Q: What surface of the target does this binder cover?

A: The target is an aspartyl/asparaginyl beta-hydroxylase domain-containing protein from Streptomyces. The minibinder's two helices cover a largely hydrophobic helical face, edged with charged residues, and the loops beside it. All structures and outcomes here are computed predictions, so experiments might show something different.

Q: Here is the target: MEAFEAAHPVIKEELAAAWAGRRGVFSDYEHYLTRQEDWQALYLYRGGGMVADAADTVPTAYKVLEECAVGTEKICPLLESHFSTLLPGAVIAPHCDLWNFSINLHLAVEIPEGCSITVAGEKRSWEEGRCLLFDYSFEHEARNGGSRPRTCLLVDLWHPETTVPERRALTVLITEIRRLMGDL

And here is the starting binder, our first baseline: MDEEELKKAFKRVKKRVIRVFREETDDDDDDDDESIRRLEKMVDRAFDKFLGRYERRRRRERRER

In silico complex, binder last:
Amino acid sequence: MEAFEAAHPVIKEELAAAWAGRRGVFSDYEHYLTRQEDWQALYLYRGGGMVADAADTVPTAYKVLEECAVGTEKICPLLESHFSTLLPGAVIAPHCDLWNFSINLHLAVEIPEGCSITVAGEKRSWEEGRCLLFDYSFEHEARNGGSRPRTCLLVDLWHPETTVPERRALTVLITEIRRLMGDL
Amino acid sequence: MDEEELKKAFKRVKKRVIRVFREETDDDDDDDDESIRRLEKMVDRAFDKFLGRYERRRRRERRER
Repeated sequence: MEAFEAAHPVIKEELAAAWAGRRGVFSDYEHYLTRQEDWQALYLYRGGGMVADAADTVPTAYKVLEECAVGTEKICPLLESHFSTLLPGAVIAPHCDLWNFSINLHLAVEIPEGCSITVAGEKRSWEEGRCLLFDYSFEHEARNGGSRPRTCLLVDLWHPETTVPERRALTVLITEIRRLMGDL
Repeated sequence: MDEEELKKAFKRVKKRVIRVFREETDDDDDDDDESIRRLEKMVDRAFDKFLGRYERRRRRERRER
């Protein structure tokens, strides 16, 4: 977490540059929980590996993620890491994520006034440049009630209570579930 | 894929998940009951959530058609 916080000023600059060119680098985040264009993503880690295009677009975020989450095997290879941008007025309805073996690291990259997140009925707040950990297997919701985009860098980590044998077994589970969903 | 085929596939996946776990713990019986129950609960809960999400998506797609 400290490495992400230390890099925040540079990551914020990289985000600003990427956002300015967003037609080529950000995509709509496909999710049933909000309107299509209200939630956008720039992926850094997906499908068990780093996203090569991110190295040029957000090089510091890429390097910190690679060194501190991927290289330390803390990242969950079954999930993703991305910049998650909520446009003004966006609401993510109450829901639970599918998996109970992960925890979500958020680096608050740019947080305008009027943003909120609630997890397990407990309202939380971000502070720019600081990391928070959330367990999204509990019910959660988010909103950007402000007038500017809100962006966090999300890193999906193995839940700290998981053991190495469990992680290897769960890798089989998720690999096969994704094959059932995607191959068909 | 229909729901029944999905449940059958999941039973096979669950067996494989448990086998991998046992291999990683070197077939030790000392910690198996509690550790296996914990893993089984995680696997079962993940599948229940997956199945619920799958059913909601199918209902939405039918309504749109």

Does binding get worse or better with the binder substitutions A9Q and L39F?

A: Worse, the prediction says. In helix 1, Q9 touches target L180 as alanine does. In helix 2, F39 reaches beyond target L170 to E166 and A169, but binder V20 and M42 lose contacts. The larger ring may disturb neighbouring packing.

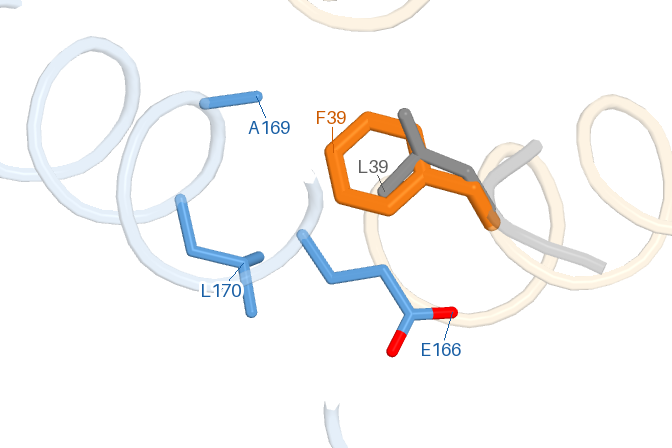
Binder substitution L39F, with the old side chain gray, the new one orange, and target E166, A169 and L170 blue. Dashes in these pictures mark polar contacts in a single prediction; the text follows the consensus of the predictions, so the two can differ.

Q: Could F21M with K49E cost the binder some of its grip?

A: Yes, the predicted grip loosens. M21, in helix 1, still meets target P165 and E166. E49, in helix 2, stays against target L98 but loses lysine's hydrogen bond to the D97 backbone, plausibly because glutamate cannot donate to a carbonyl.

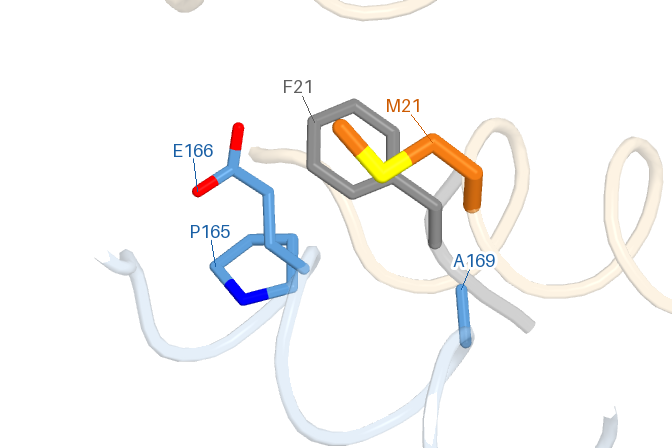
F21M beside target P165, E166 and A169.

Q: With V17I and R56V, does the binder become less sticky?

A: Yes, it is predicted to be less sticky. I17, in helix 1, keeps target A169, V172 and L173, while V56, in helix 2, rests on target Y32, which arginine only grazes. Binder M42 loses target N100, but the contacts offer no clear explanation.

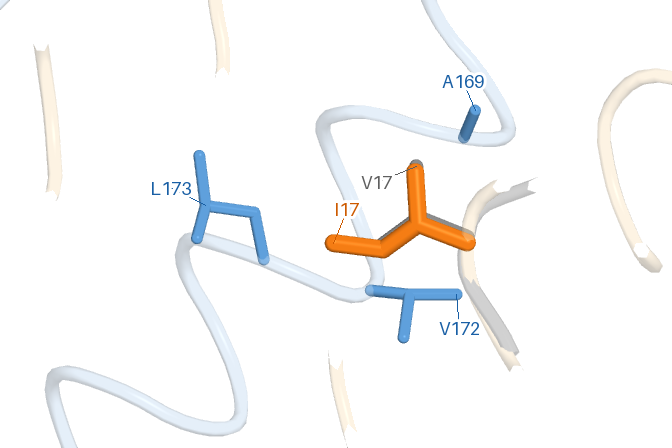
V17I among target A169, V172 and L173.

Q: Do F21D and F50W make this a weaker binder?

A: Yes, far weaker by prediction, with no reliable placement on the target. In the baseline, F21 lies against target P165 and E166, and F50, in helix 2, against I177 and M181. Aspartate may be repelled by E166, and tryptophan may be too bulky.

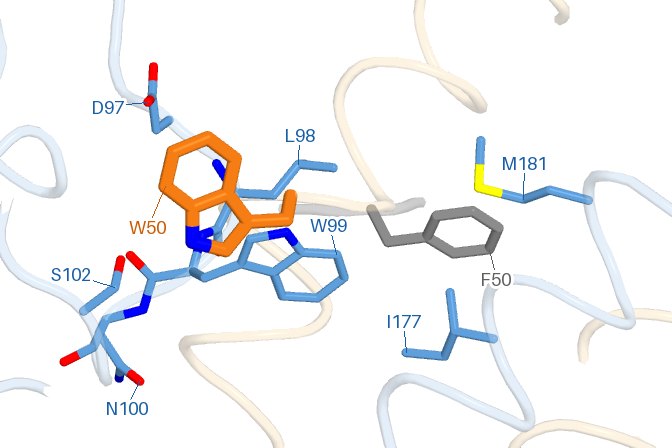
F50W laid onto the baseline pose, near target L98, W99, I177 and M181.

Q: In which direction do E24R and F50H push binding?

A: Steeply downward in the prediction, and the pose is uncertain. Baseline E24, in helix 1, touches target P165 and forms a salt bridge with R168, so arginine would bring like charges together. Histidine at 50 may also suit the target's hydrophobic I177 and M181 poorly.

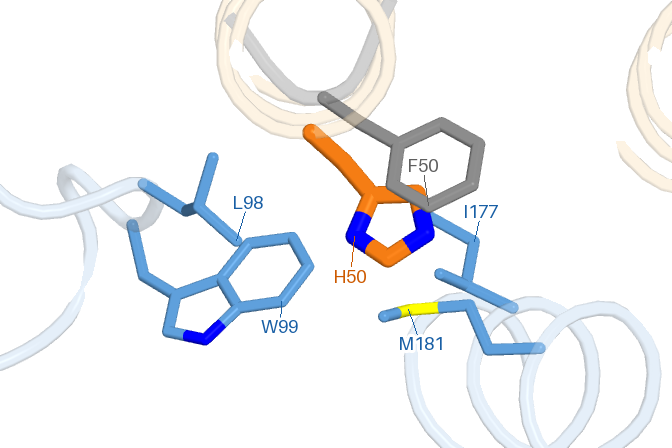
F50H laid onto the baseline pose, near target L98, W99, I177 and M181.

Q: Is the variant with V17D and R53K going to bind worse?

A: Yes, it is expected to bind far worse, and no dependable pose emerges. Aspartate would bury a charge where V17 meets target A169, V172 and L173. That seems costlier than exchanging positive side chains at 53, in helix 2 beside target L98, though this round cannot separate them.

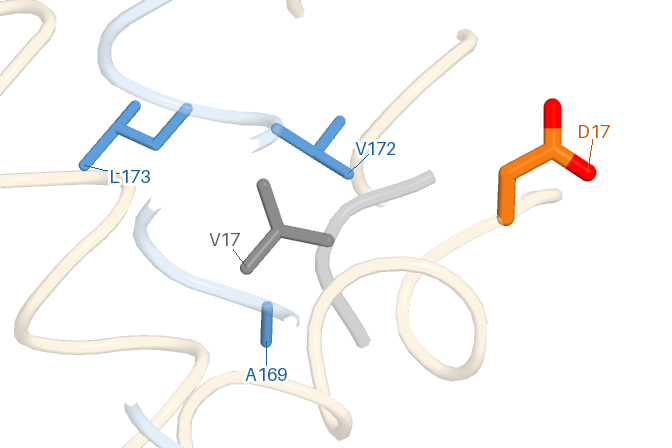
V17D laid onto the baseline pose, among target A169, V172 and L173.

Q: Is binding worse or better with M1F and M42N?

A: Worse, as modelled. Baseline M1, in the opening loop, touches target L180, and M42, in helix 2, lies against target N100. The variant's placement is too uncertain to show what replaces those contacts.

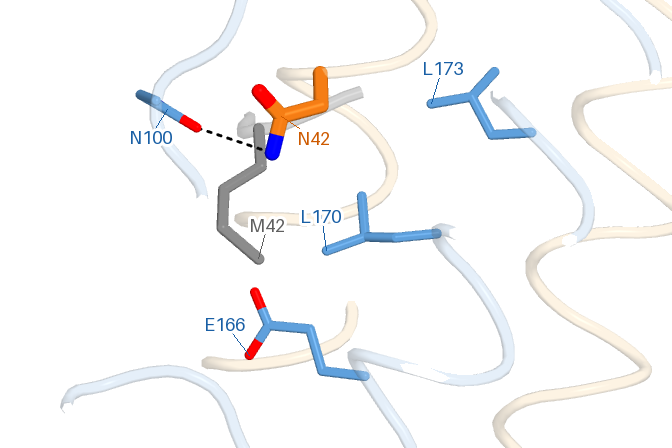
M42N with target N100, E166, L170 and L173.

Q: Could R16L with R53A loosen the grip?

A: No, the computed grip stays about as before. L16, in helix 1, keeps target V172 but gives up the salt bridge to E176, and A53 scarcely reaches target L98. Neither arginine appears essential. The starting design remains the baseline.

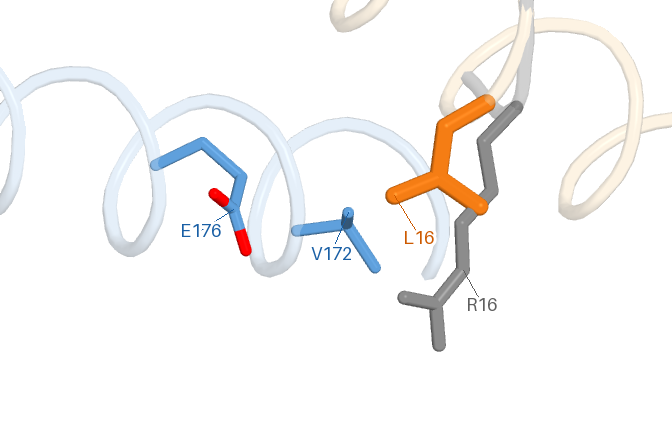
R16L beside target V172 and E176.

Q: With R45E and K49R, is the binder less sticky?

A: No, it is predicted to be stickier, and both helix 2 substitutions enter the baseline. Where R45 only brushes the target, E45 hydrogen-bonds to N100. R49 keeps lysine's contacts with target D97 and L98, adding packing and a backbone hydrogen bond at S137. Arginine's broad, hydrogen-donating tip may suit these loops, though either substitution could supply the gain.

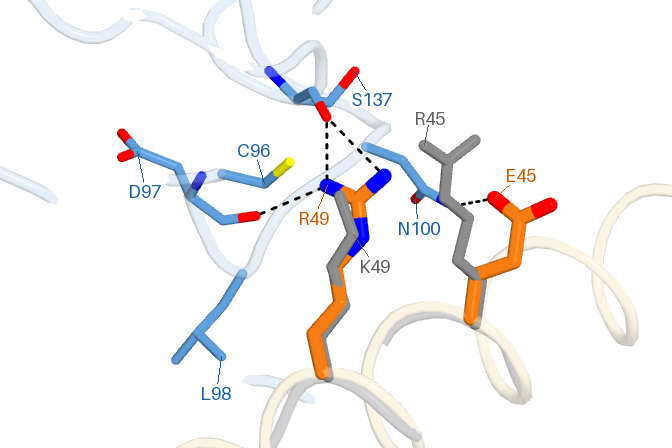
K49R and R45E with target D97, L98, N100 and S137.

Q: Do A9E and A46V weaken that new baseline?

A: No, they strengthen predicted binding, and both are carried forward. Each alanine makes only glancing contact. E9 now forms a salt bridge with target R179 and leans on L180, while V46, in helix 2, nestles among target W99, F101, L173 and I177. Valine seems to fill a hydrophobic hollow, with glutamate matching a charge at the rim.

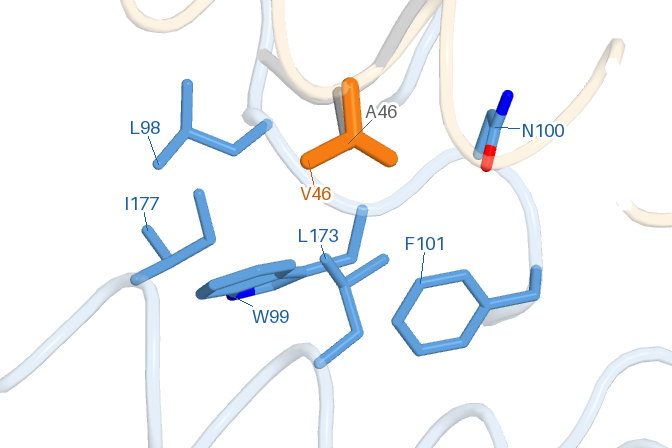
A46V among target W99, F101, L173 and I177.

Q: Which way do V13R and R53F push binding?

A: Predicted binding stays about level, so neither is kept. In helix 1, R13 adds a salt bridge and backbone hydrogen bond to valine's contact with target E176, but binder E9 and R12 lose their salt bridges. F53 trades target C96 and L98 for Y32 and M181. Gains and losses may cancel.

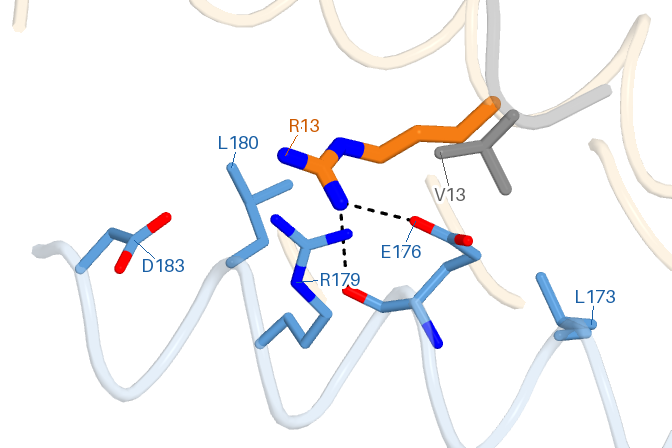
V13R near target E176, R179 and L180.

Q: Will the variant with L6I and F50L bind worse?

A: No, about equally by prediction, and the baseline stands. I6, in helix 1, loses steady contact with target L180. L50 keeps target I177 and gains L98, while letting go of L180, M181 and L184. A large ring at 50 appears dispensable.

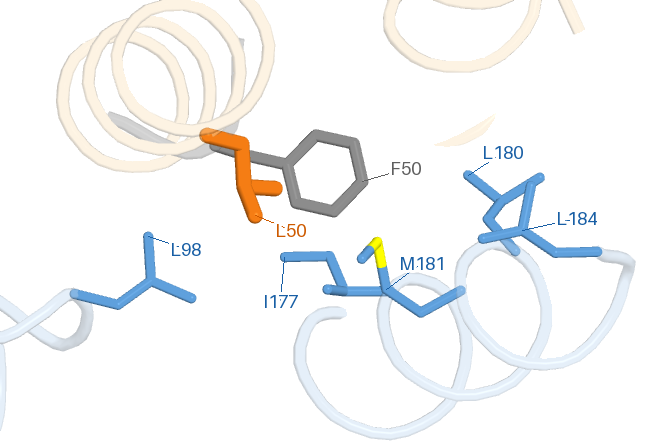
F50L with target L98, I177, L180, M181 and L184.

Q: Does binding get worse or better with F21H and R49Y?

A: Far worse, as computed. H21 still meets target P165 and E166. Y49 lies against target L98 and W99 but lacks arginine's backbone hydrogen bonds to D97 and S137. That loss is a plausible cause, although binder E9 also loses its salt bridge to target R179.

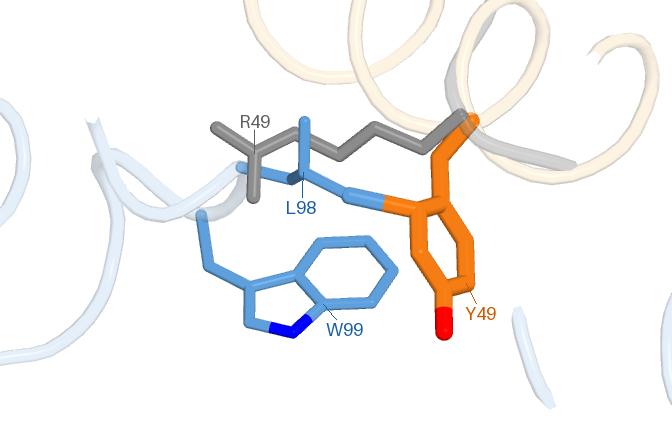
R49Y beside target L98 and W99, with the old binder laid onto the new pose.

Q: Could F21S with E24K cost some grip?

A: Yes, the modelled grip loosens. Serine only skims the target where phenylalanine covers P165 and E166, and K24 loses glutamate's contacts with target P165 and R168. A smaller side chain and a positive charge near R168 probably leave this end of helix 1 poorly anchored.

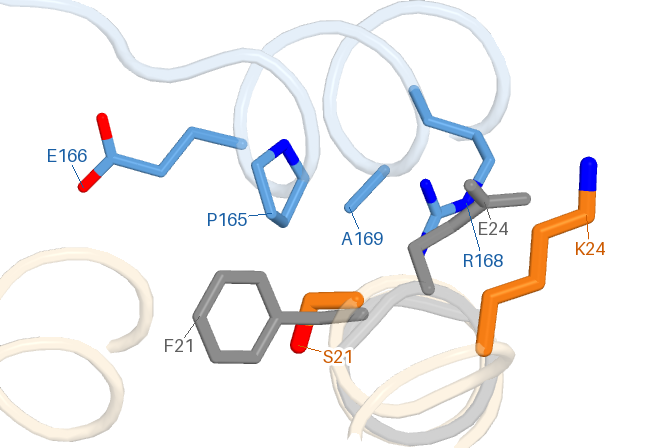
F21S and E24K near target P165, E166, R168 and A169.

Q: With F21Y and R53A, does the binder become less sticky?

A: No, it is expected to be about as sticky, and the baseline is unchanged. Tyrosine preserves the ring's contact with target P165 and E166. A53 touches target Y32 in place of L98 and the C96 backbone, again suggesting a tolerant position.

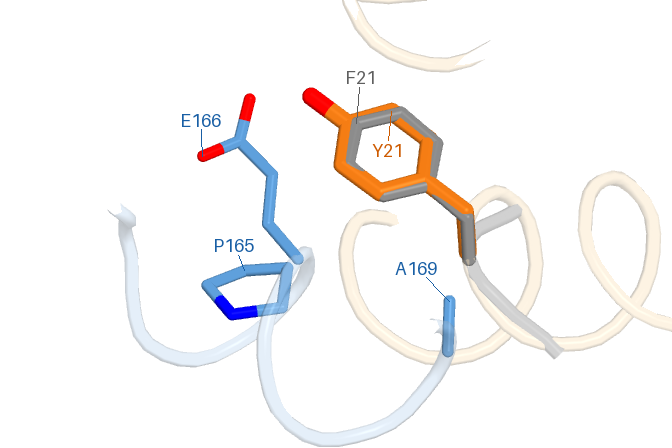
F21Y beside target P165, E166 and A169.

Q: Do F10M and R53H make it a weaker binder?

A: No, predicted binding is essentially unchanged, and neither is adopted. Position 10, in helix 1, goes from no lasting contact to grazing target L180. H53 rests on target Y32, giving up L98 and the hydrogen bond to C96 at little apparent cost.

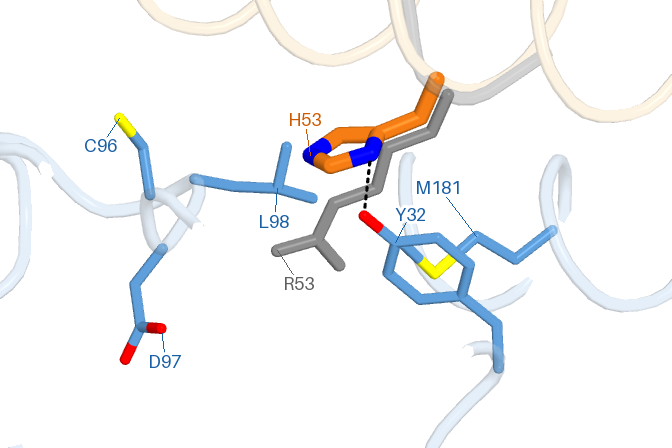
R53H with target Y32, C96 and L98.

Q: In which direction do F21Y and F50T push binding?

A: Upward in the prediction, and both join the baseline. Y21 keeps target P165 and E166. T50 retains target I177 and M181 while releasing L180 and L184, and binder R57 trades L184 for a hydrogen bond to the M181 backbone. Since F21Y with R53A changes little, threonine may be helping helix 2 settle, but no round isolates it.

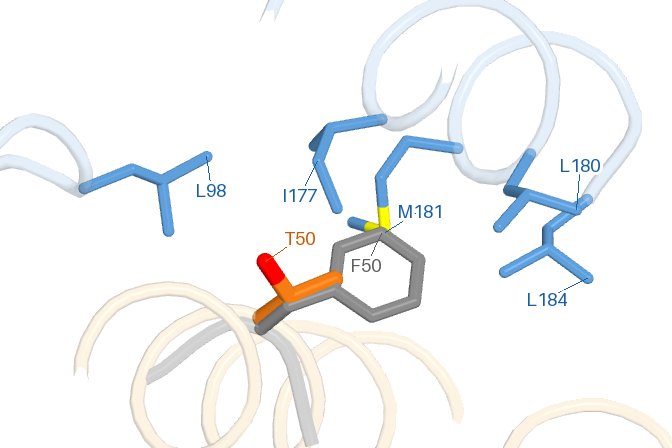
F50T with target I177, L180, M181 and L184.

Q: Is the variant with E24D and R49E going to bind worse?

A: Yes, far worse, as modelled. D24 keeps the salt bridge to target R168, though it packs less. E49 still touches target L98 but loses the backbone hydrogen bonds to D97 and S137, and binder M1, L6 and E9 lose contacts too. As with earlier substitutions at 49, losing a positive hydrogen-bond donor seems costly.

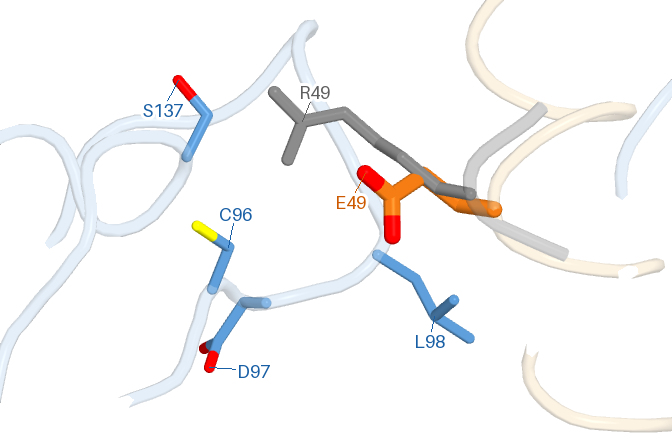
R49E with target D97, L98 and S137.

Q: Which design comes out best overall?

A: The one carrying A9E, F21Y, R45E, A46V, K49R and F50T. It is predicted to bind far better than the start, with a confidently modelled interface.

Its sequence is: MDEEELKKEFKRVKKRVIRVYREETDDDDDDDDESIRRLEKMVDEVFDRTLGRYERRRRRERRER

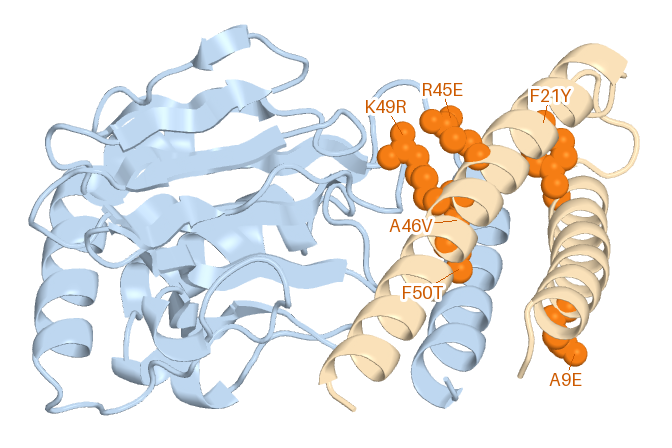
The final complex, with the target pale blue, the binder pale orange, and side chains that differ from the start as orange spheres.

Q: What does this target want from a binder?

A: The predictions favor compact hydrophobic side chains at the centre: binder V17 against target A169 and L173, and V46 among W99, F101, L173 and I177. Binder position 21 suits phenylalanine or tyrosine over target P165. Position 50 accepts phenylalanine or leucine, with threonine in the best design.

Around that core, they favor arginine at binder position 49, bonding to the backbone of target D97 and S137, and glutamates at 9, 24 and 45, facing target R179, R168 and N100 respectively. Binder position 53 tolerates varied side chains.

They disfavor binder designs with glutamate or tyrosine at 49, aspartate at 17, small polar residues at 21, positive charge at 24, or tryptophan or histidine at 50. Added bulk at 17 or 39 also accompanies weaker predicted binding. Because every round pairs substitutions, these preferences for single positions remain inferences.